User: The target is a family 28 glycosyltransferase from Bacillaceae: MIFVTVGTQKFQFNRLFKELDNLCENNLIEKEIVAQAGYSTYQPTSFPIHKILPSKLMNKYFNEANFIITHGGTSSIFQALNLEKKVIVVPRLKKFNEHIDDHQIEICEILESQEYITVVWEIENLHQKILESKNKKFRVYKPTSKTLVNEIVKYAEEI
The starting design is an 84-residue minibinder: GELVIRVTVDFKDSDGDPYTLQIIIYDDEDGDPDILDIVAIVRDENGNDVLIKLIKFDINDDDEDDPDNRLARALIKIAEKAQQ

In silico complex, binder last:
Amino acid sequence: MIFVTVGTQKFQFNRLFKELDNLCENNLIEKEIVAQAGYSTYQPTSFPIHKILPSKLMNKYFNEANFIITHGGTSSIFQALNLEKKVIVVPRLKKFNEHIDDHQIEICEILESQEYITVVWEIENLHQKILESKNKKFRVYKPTSKTLVNEIVKYAEEI
Amino acid sequence: GELVIRVTVDFKDSDGDPYTLQIIIYDDEDGDPDILDIVAIVRDENGNDVLIKLIKFDINDDDEDDPDNRLARALIKIAEKAQQ
């Protein structure tokens, strides 16, 4: 199944759910989708949506997913990376009134450039990016370097 | 989450090896005023990422034995000093 999660900020993200619904209606992606849609008002016909999910169900769906589609929230991206899941990010954008600003784009650009994630900058490319990601080898996220962590802490003590 | 701090600093380890440390701090996406998302990216002199880490940090967590708490507090101190 595909797990879709877009955070709980009080902004619409109908652009994503309309495109997912369109792809399902045209049989271009699987219909086994679990979606946490937040405050988005669009109601897909091809799959159910949930406004908010309890943490236990969120964790369950992160673990069960074949891949994750998310809005670019740092917590969701790194939760997926820690589970070694393929992550497709459709960033919320200020120009579509999906976020207050575009500051989360920077982390998306960094993670994309380092080949940790796929980013969909234009929603019409969502299907192409899904297909490309199926066979792509992503860099494995390595969450710690004990030596370098200690050097950072030591540097902080000296300043 | 909304951007709180973004800084880049140069530092050297105890052997004198140079690194670039980028720190990006966001507030909590769910609106908890005590939670920060802290992203640390360290690059070596060749531009290779040698550490990339997210810490979801509770500013009230005083467990000094937790390595993530120690790193989070270090990153916050570095970021605040860099803005001065």
How does it sit?

Reply: All structures and binding effects here are computed, not measured, and may be mistaken. The binder's helix and several strand residues cover the target's C-terminal helix, around Leu148 to Ala156. Binder strand 4 lies against target Phe78 and Tyr141, while binder Tyr26 and the following loop reach target Thr74, Gln104 and Thr8.

User: What do the loop edits E2P and D49V do?

Reply: Together they are predicted to improve binding, and this variant becomes the baseline. Binder position 2 only grazes the target either way. Val49 keeps the aspartate's contact with target Gln114 but loses a backbone hydrogen bond to Arg139. Elsewhere, binder Glu29 gains a bond to target Thr74's backbone. Neither edit can be credited alone.

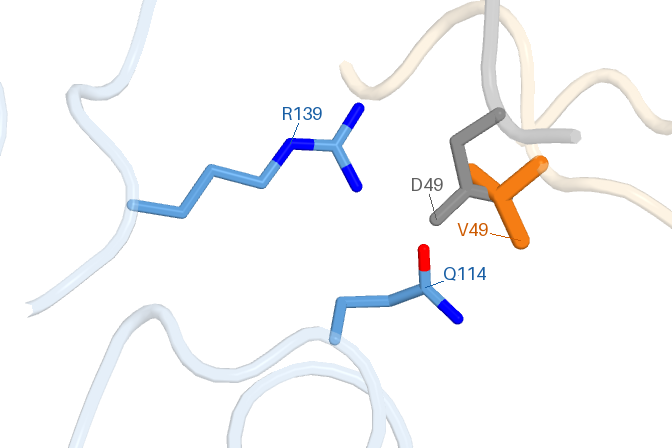
D49V beside target Gln114 and Arg139, with the old side chain gray, the new one orange and target residues blue. In every panel, a dashed line is a polar contact in that particular model; only those that persist from model to model count as bonds in the text.

User: And E29T, in the loop after strand 2?

Reply: It is predicted to bind more weakly. Binder Glu29 touches target Gly73 and hydrogen-bonds to Thr8 and Thr74. Threonine holds no lasting contact, perhaps lacking the reach and the carboxylate.

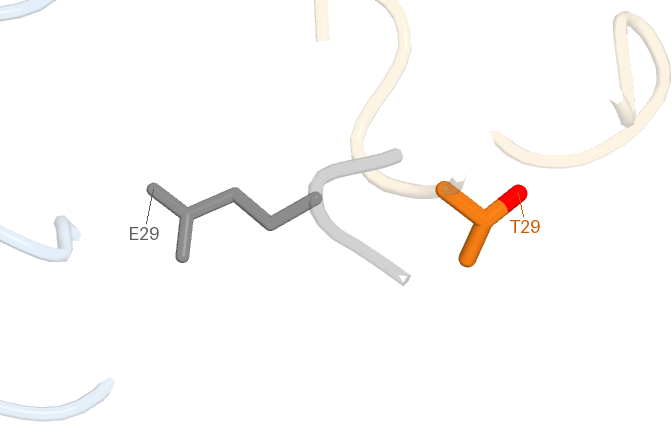
E29T, with the old binder overlaid on the new pose.

User: What about D30I next door, with K81L in the helix?

Reply: The pair is inferior by the score. Binder Asp30 hydrogen-bonds to target Thr8, whereas nonpolar Ile30 rests against Gln9. Leu81 touches target Ile159 as lysine does, so the loop edit seems the likelier cause, though it is not isolated.

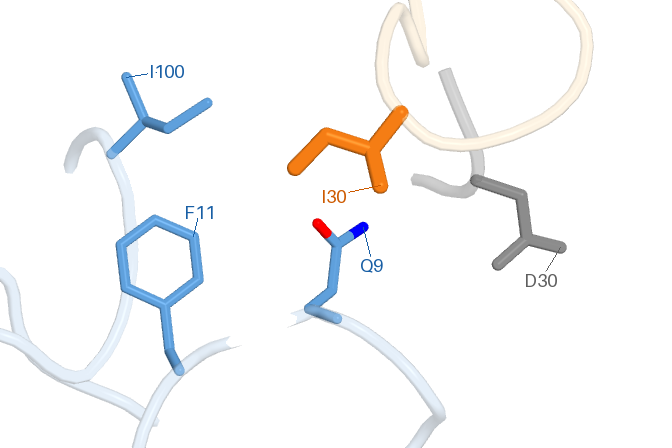
D30I near target Gln9, Phe11 and Ile100, with the old binder overlaid on the new pose.

User: And K81D alone?

Reply: Predicted binding is about unchanged, so the baseline stays. Aspartate still meets target Ile159, suggesting that this contact needs no positive charge.

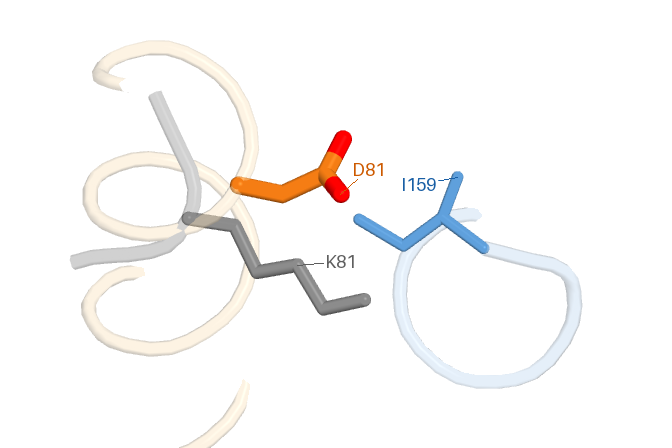
K81D beside target Ile159.

User: How does E29K fare with I41L, in strand 3?

Reply: This is a far poorer predicted binder. Lys29 loses the glutamate's contacts, and neighboring Asp30 loses its bond to target Thr8. Leu41 preserves the packing against target Ile110. The charge reversal may unsettle the loop, although I41L could contribute.

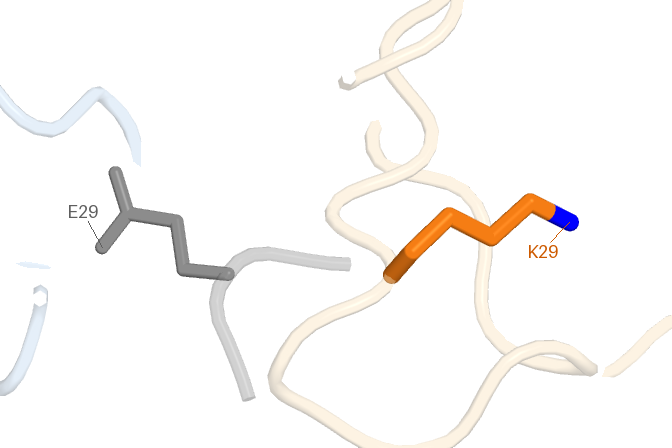
E29K, with the old binder overlaid on the new pose.

User: What about Y26R, in strand 2?

Reply: It is predicted to destabilize the complex. The tyrosine lies against target Thr74 and Gln104, while arginine moves to His103, and binder Asp30 again loses its bond. A flexible, positive side chain may suit this spot poorly.

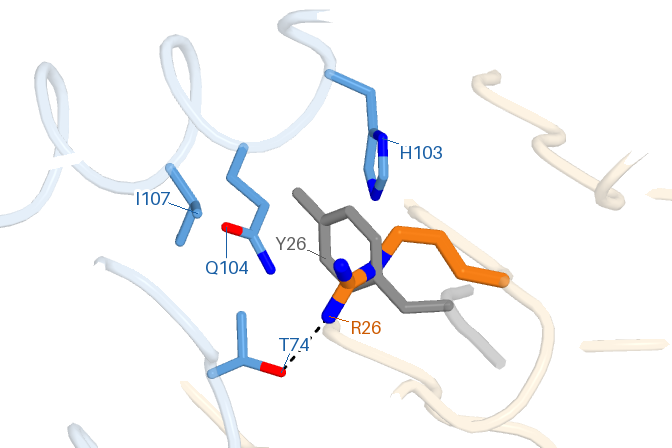
Y26R among target Thr74, His103, Gln104 and Ile107.

User: And Y26E, with L54T and K56T in strand 4?

Reply: These are predicted to impair binding. Glu26 gives up the tyrosine's packing and only brushes target His103. Thr54 keeps target Phe78 but loses Thr74, and Thr56 drops the lysine's hydrogen bond to target Ser75. Shorter side chains may leave this patch underfilled, but their effects cannot be separated.

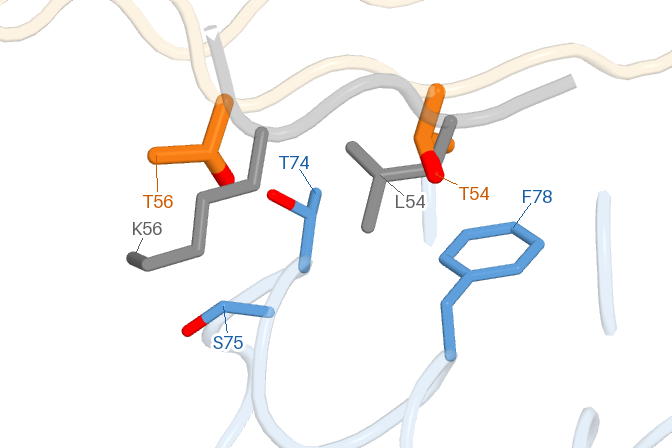
L54T and K56T near target Thr74, Ser75 and Phe78.

User: What of P2D with the helix edit I78M?

Reply: The variant is about level by the score and is not kept. Asp2 sits near the like-charged target Asp101, where proline only skims Gln9. Met78 retains the isoleucine's contacts with target Tyr155 and Ala156, but not Ile159.

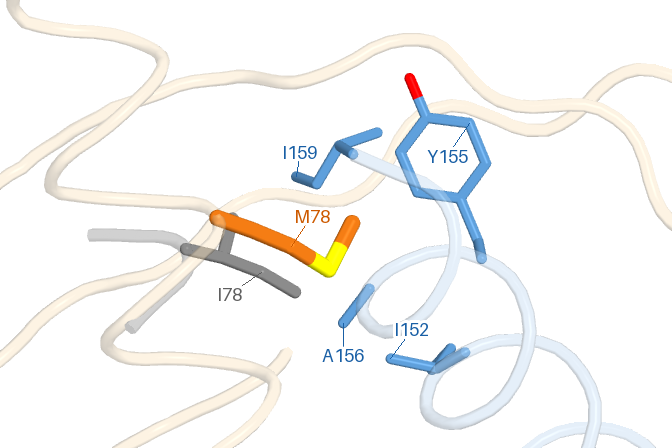
I78M beside target Ile152, Tyr155, Ala156 and Ile159.

User: What does E29N do?

Reply: It is predicted to bind more weakly. Asparagine can form hydrogen bonds, yet it replaces the glutamate's network with a glancing touch on target Gln9. Polarity alone seems insufficient.

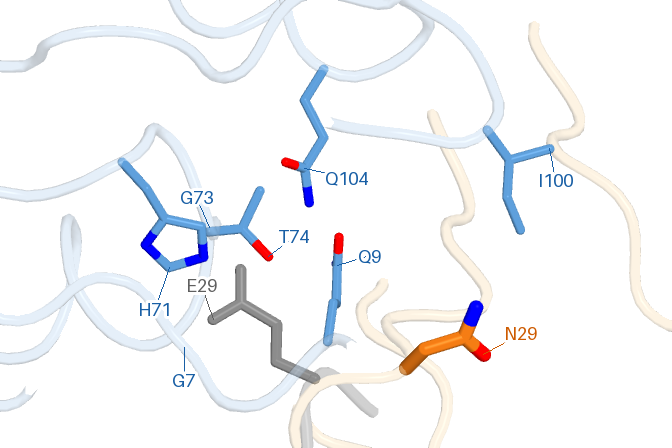
E29N with target residues including Gln9, Gly73 and Thr74.

User: And G1S at the N-terminus, Y26E, and D37E in strand 3?

Reply: Predicted binding hardly moves, and the baseline stands. Ser1 loses glycine's faint contacts. Glu26 leaves target Thr74 and Gln104 for His103, and Glu37 keeps the aspartate's bond to target Ser75 but not Thr74. In this combination, the tyrosine appears dispensable.

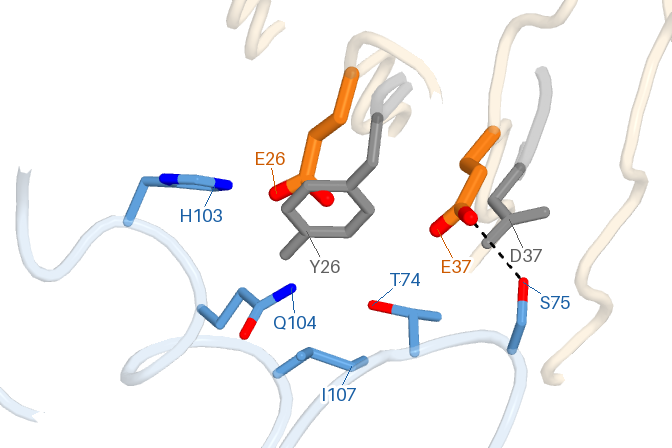
Y26E and D37E near target Thr74, Ser75, His103 and Gln104.

User: How about E29R?

Reply: It is inferior by the score. Arginine is long but makes none of the glutamate's contacts with target Thr8, Gly73 and Thr74. Taken with threonine, lysine and asparagine, this suggests the site favors an acidic group with sufficient reach.

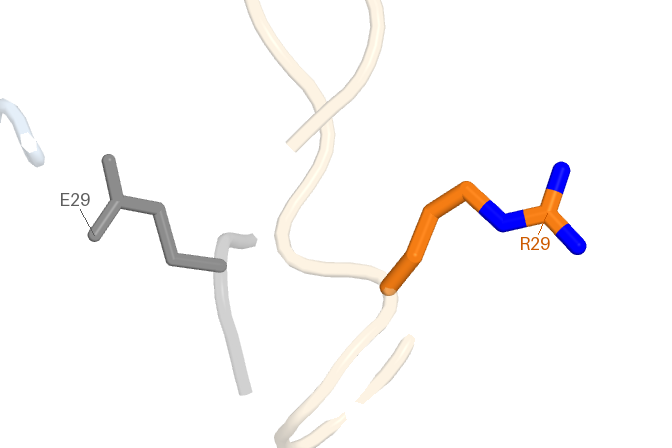
E29R, with the old binder overlaid on the new pose.

User: What about L51R in strand 4 and K77L in the helix?

Reply: They are predicted to destabilize the complex. Arg51 stays on target Leu148 and trades Thr144 for Ser145. Leu77 loses target Ile159 and cannot donate lysine's hydrogen bond to the Ala156 backbone. Either that loss or a charge beside a hydrophobic patch could be responsible.

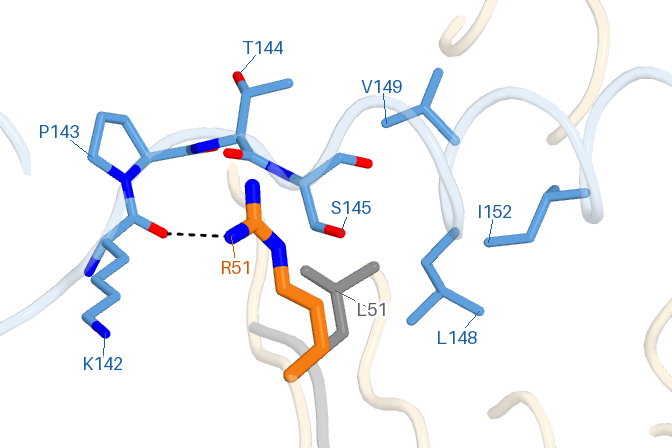
L51R with target residues including Thr144, Ser145 and Leu148.

User: And D13H, in strand 1?

Reply: It is an equivalent predicted binder and is not carried forward. Histidine leans on target Glu151 just as aspartate does, so removing the like charge brings no evident benefit.

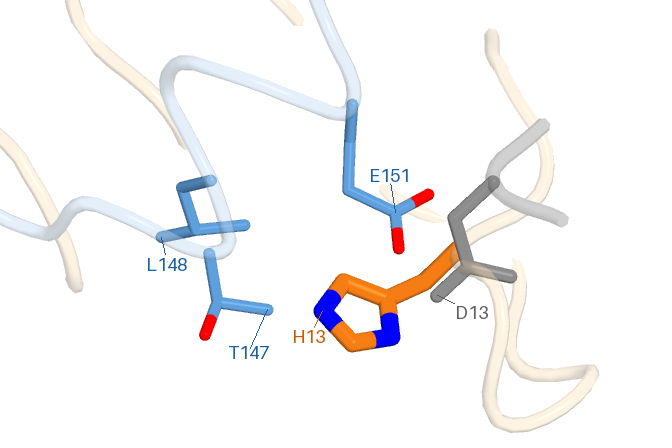
D13H beside target Thr147, Leu148 and Glu151.

User: What does L54Y do?

Reply: It is predicted to bind more tightly and becomes the baseline. Tyr54 keeps leucine's contacts with target Thr74 and Phe78 and its backbone bond to Tyr141, and now also covers Ser75. Binder Asp37 and Lys56 lose their hydrogen bonds to this patch, so the broader aromatic packing plausibly outweighs them.

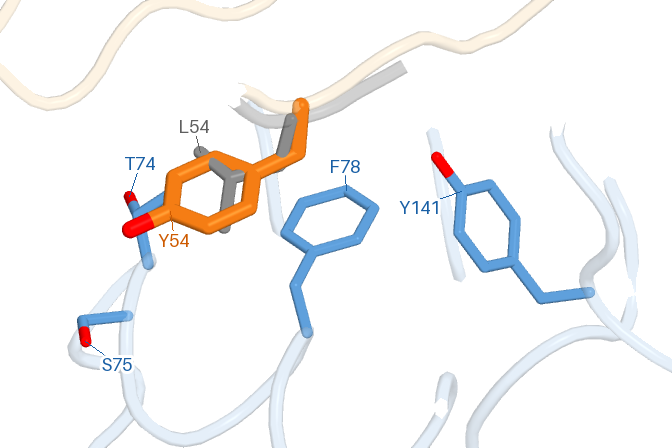
L54Y among target Thr74, Ser75, Phe78 and Tyr141.

User: And Y26E with D30G and K77R?

Reply: The variant roughly ties by the score, leaving the baseline in place. Glu26 exchanges the tyrosine's packing and its bond to target His103 for a hydrogen bond to Thr74. Gly30 loses the bond to target Thr8, while Arg77, like lysine, bonds to the target backbone at Ala156 and Ile159. Gains and losses may cancel.

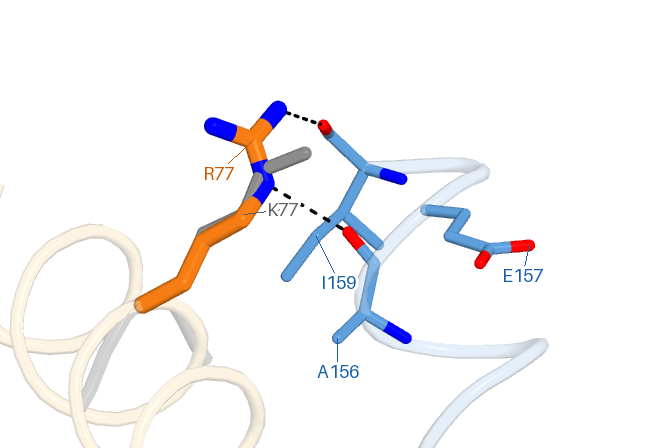
K77R near target Ala156, Glu157 and Ile159.

User: What about Y26E with R6K and D10T, both in strand 1?

Reply: These are predicted to stabilize the complex, and all three enter the baseline. Glu26 hydrogen-bonds to both target Thr74 and His103 in place of the ring's packing. Lys6 keeps arginine's salt bridge to target Glu106 with less packing, and position 10 still only grazes target Tyr155. Binder Glu29 also gains contacts with target Gly7 and Thr8. The added polar contacts may help, but no single edit is isolated.

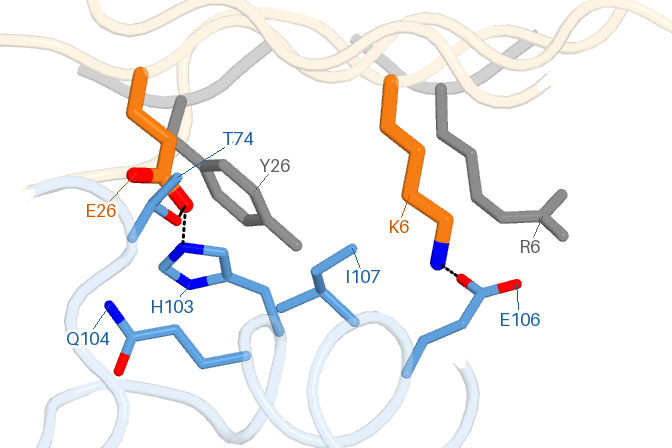
Y26E and R6K near target Thr74, His103, Gln104 and Glu106.

User: And K81R?

Reply: Predicted binding is essentially the same, so lysine stays. Arginine keeps the contact with target Ile159 and adds a hydrogen bond to its backbone, without apparent gain.

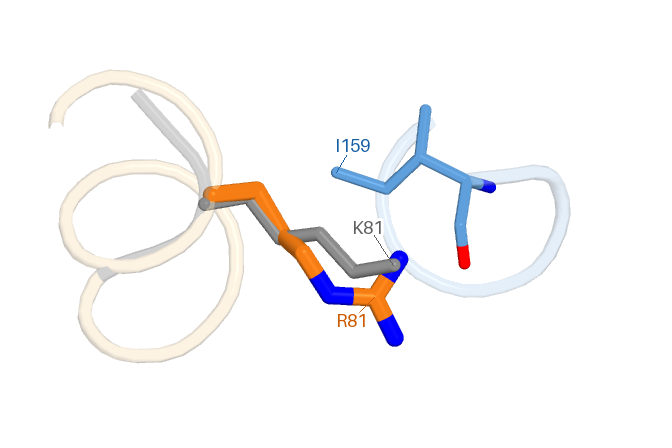
K81R beside target Ile159.

User: Which variant is best overall?

Reply: The one carrying E2P, R6K, D10T, Y26E, D49V and L54Y, a far better predicted binder than the start, with a confidently modelled interface: GPLVIKVTVTFKDSDGDPYTLQIIIEDDEDGDPDILDIVAIVRDENGNVVLIKYIKFDINDDDEDDPDNRLARALIKIAEKAQQ

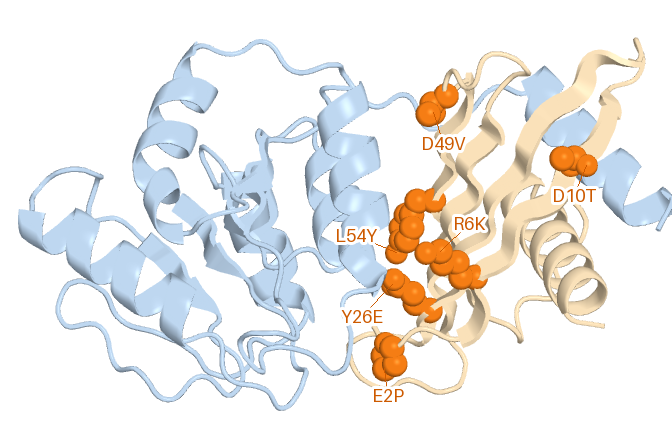
The final complex, with the target pale blue, the binder pale orange and side chains that differ from the start as orange spheres.

User: What does this target want from a binder?

Reply: The predictions favor hydrophobic cover for the target's C-terminal helix, supplied by binder Phe11, Leu51, Leu71 and Ile78, with a hydrogen-bond donor such as Lys77 at its end. On binder strand 4, they favor Ile52 and an aromatic Tyr54 against target Phe78, both backbone-bonded to Tyr141.

On the polar side, they favor binder Glu29 and probably Asp30 near target Thr8, and a positive residue at binder position 6 facing target Glu106. Binder position 26 takes tyrosine or, in some combinations, glutamate, while positions 13 and 81 tolerate changes of charge. The predictions argue against replacing Glu29 or placing arginine at 26 and, less certainly, against shrinking 54 and 56 or pairing a charged 51 with a nonpolar 77.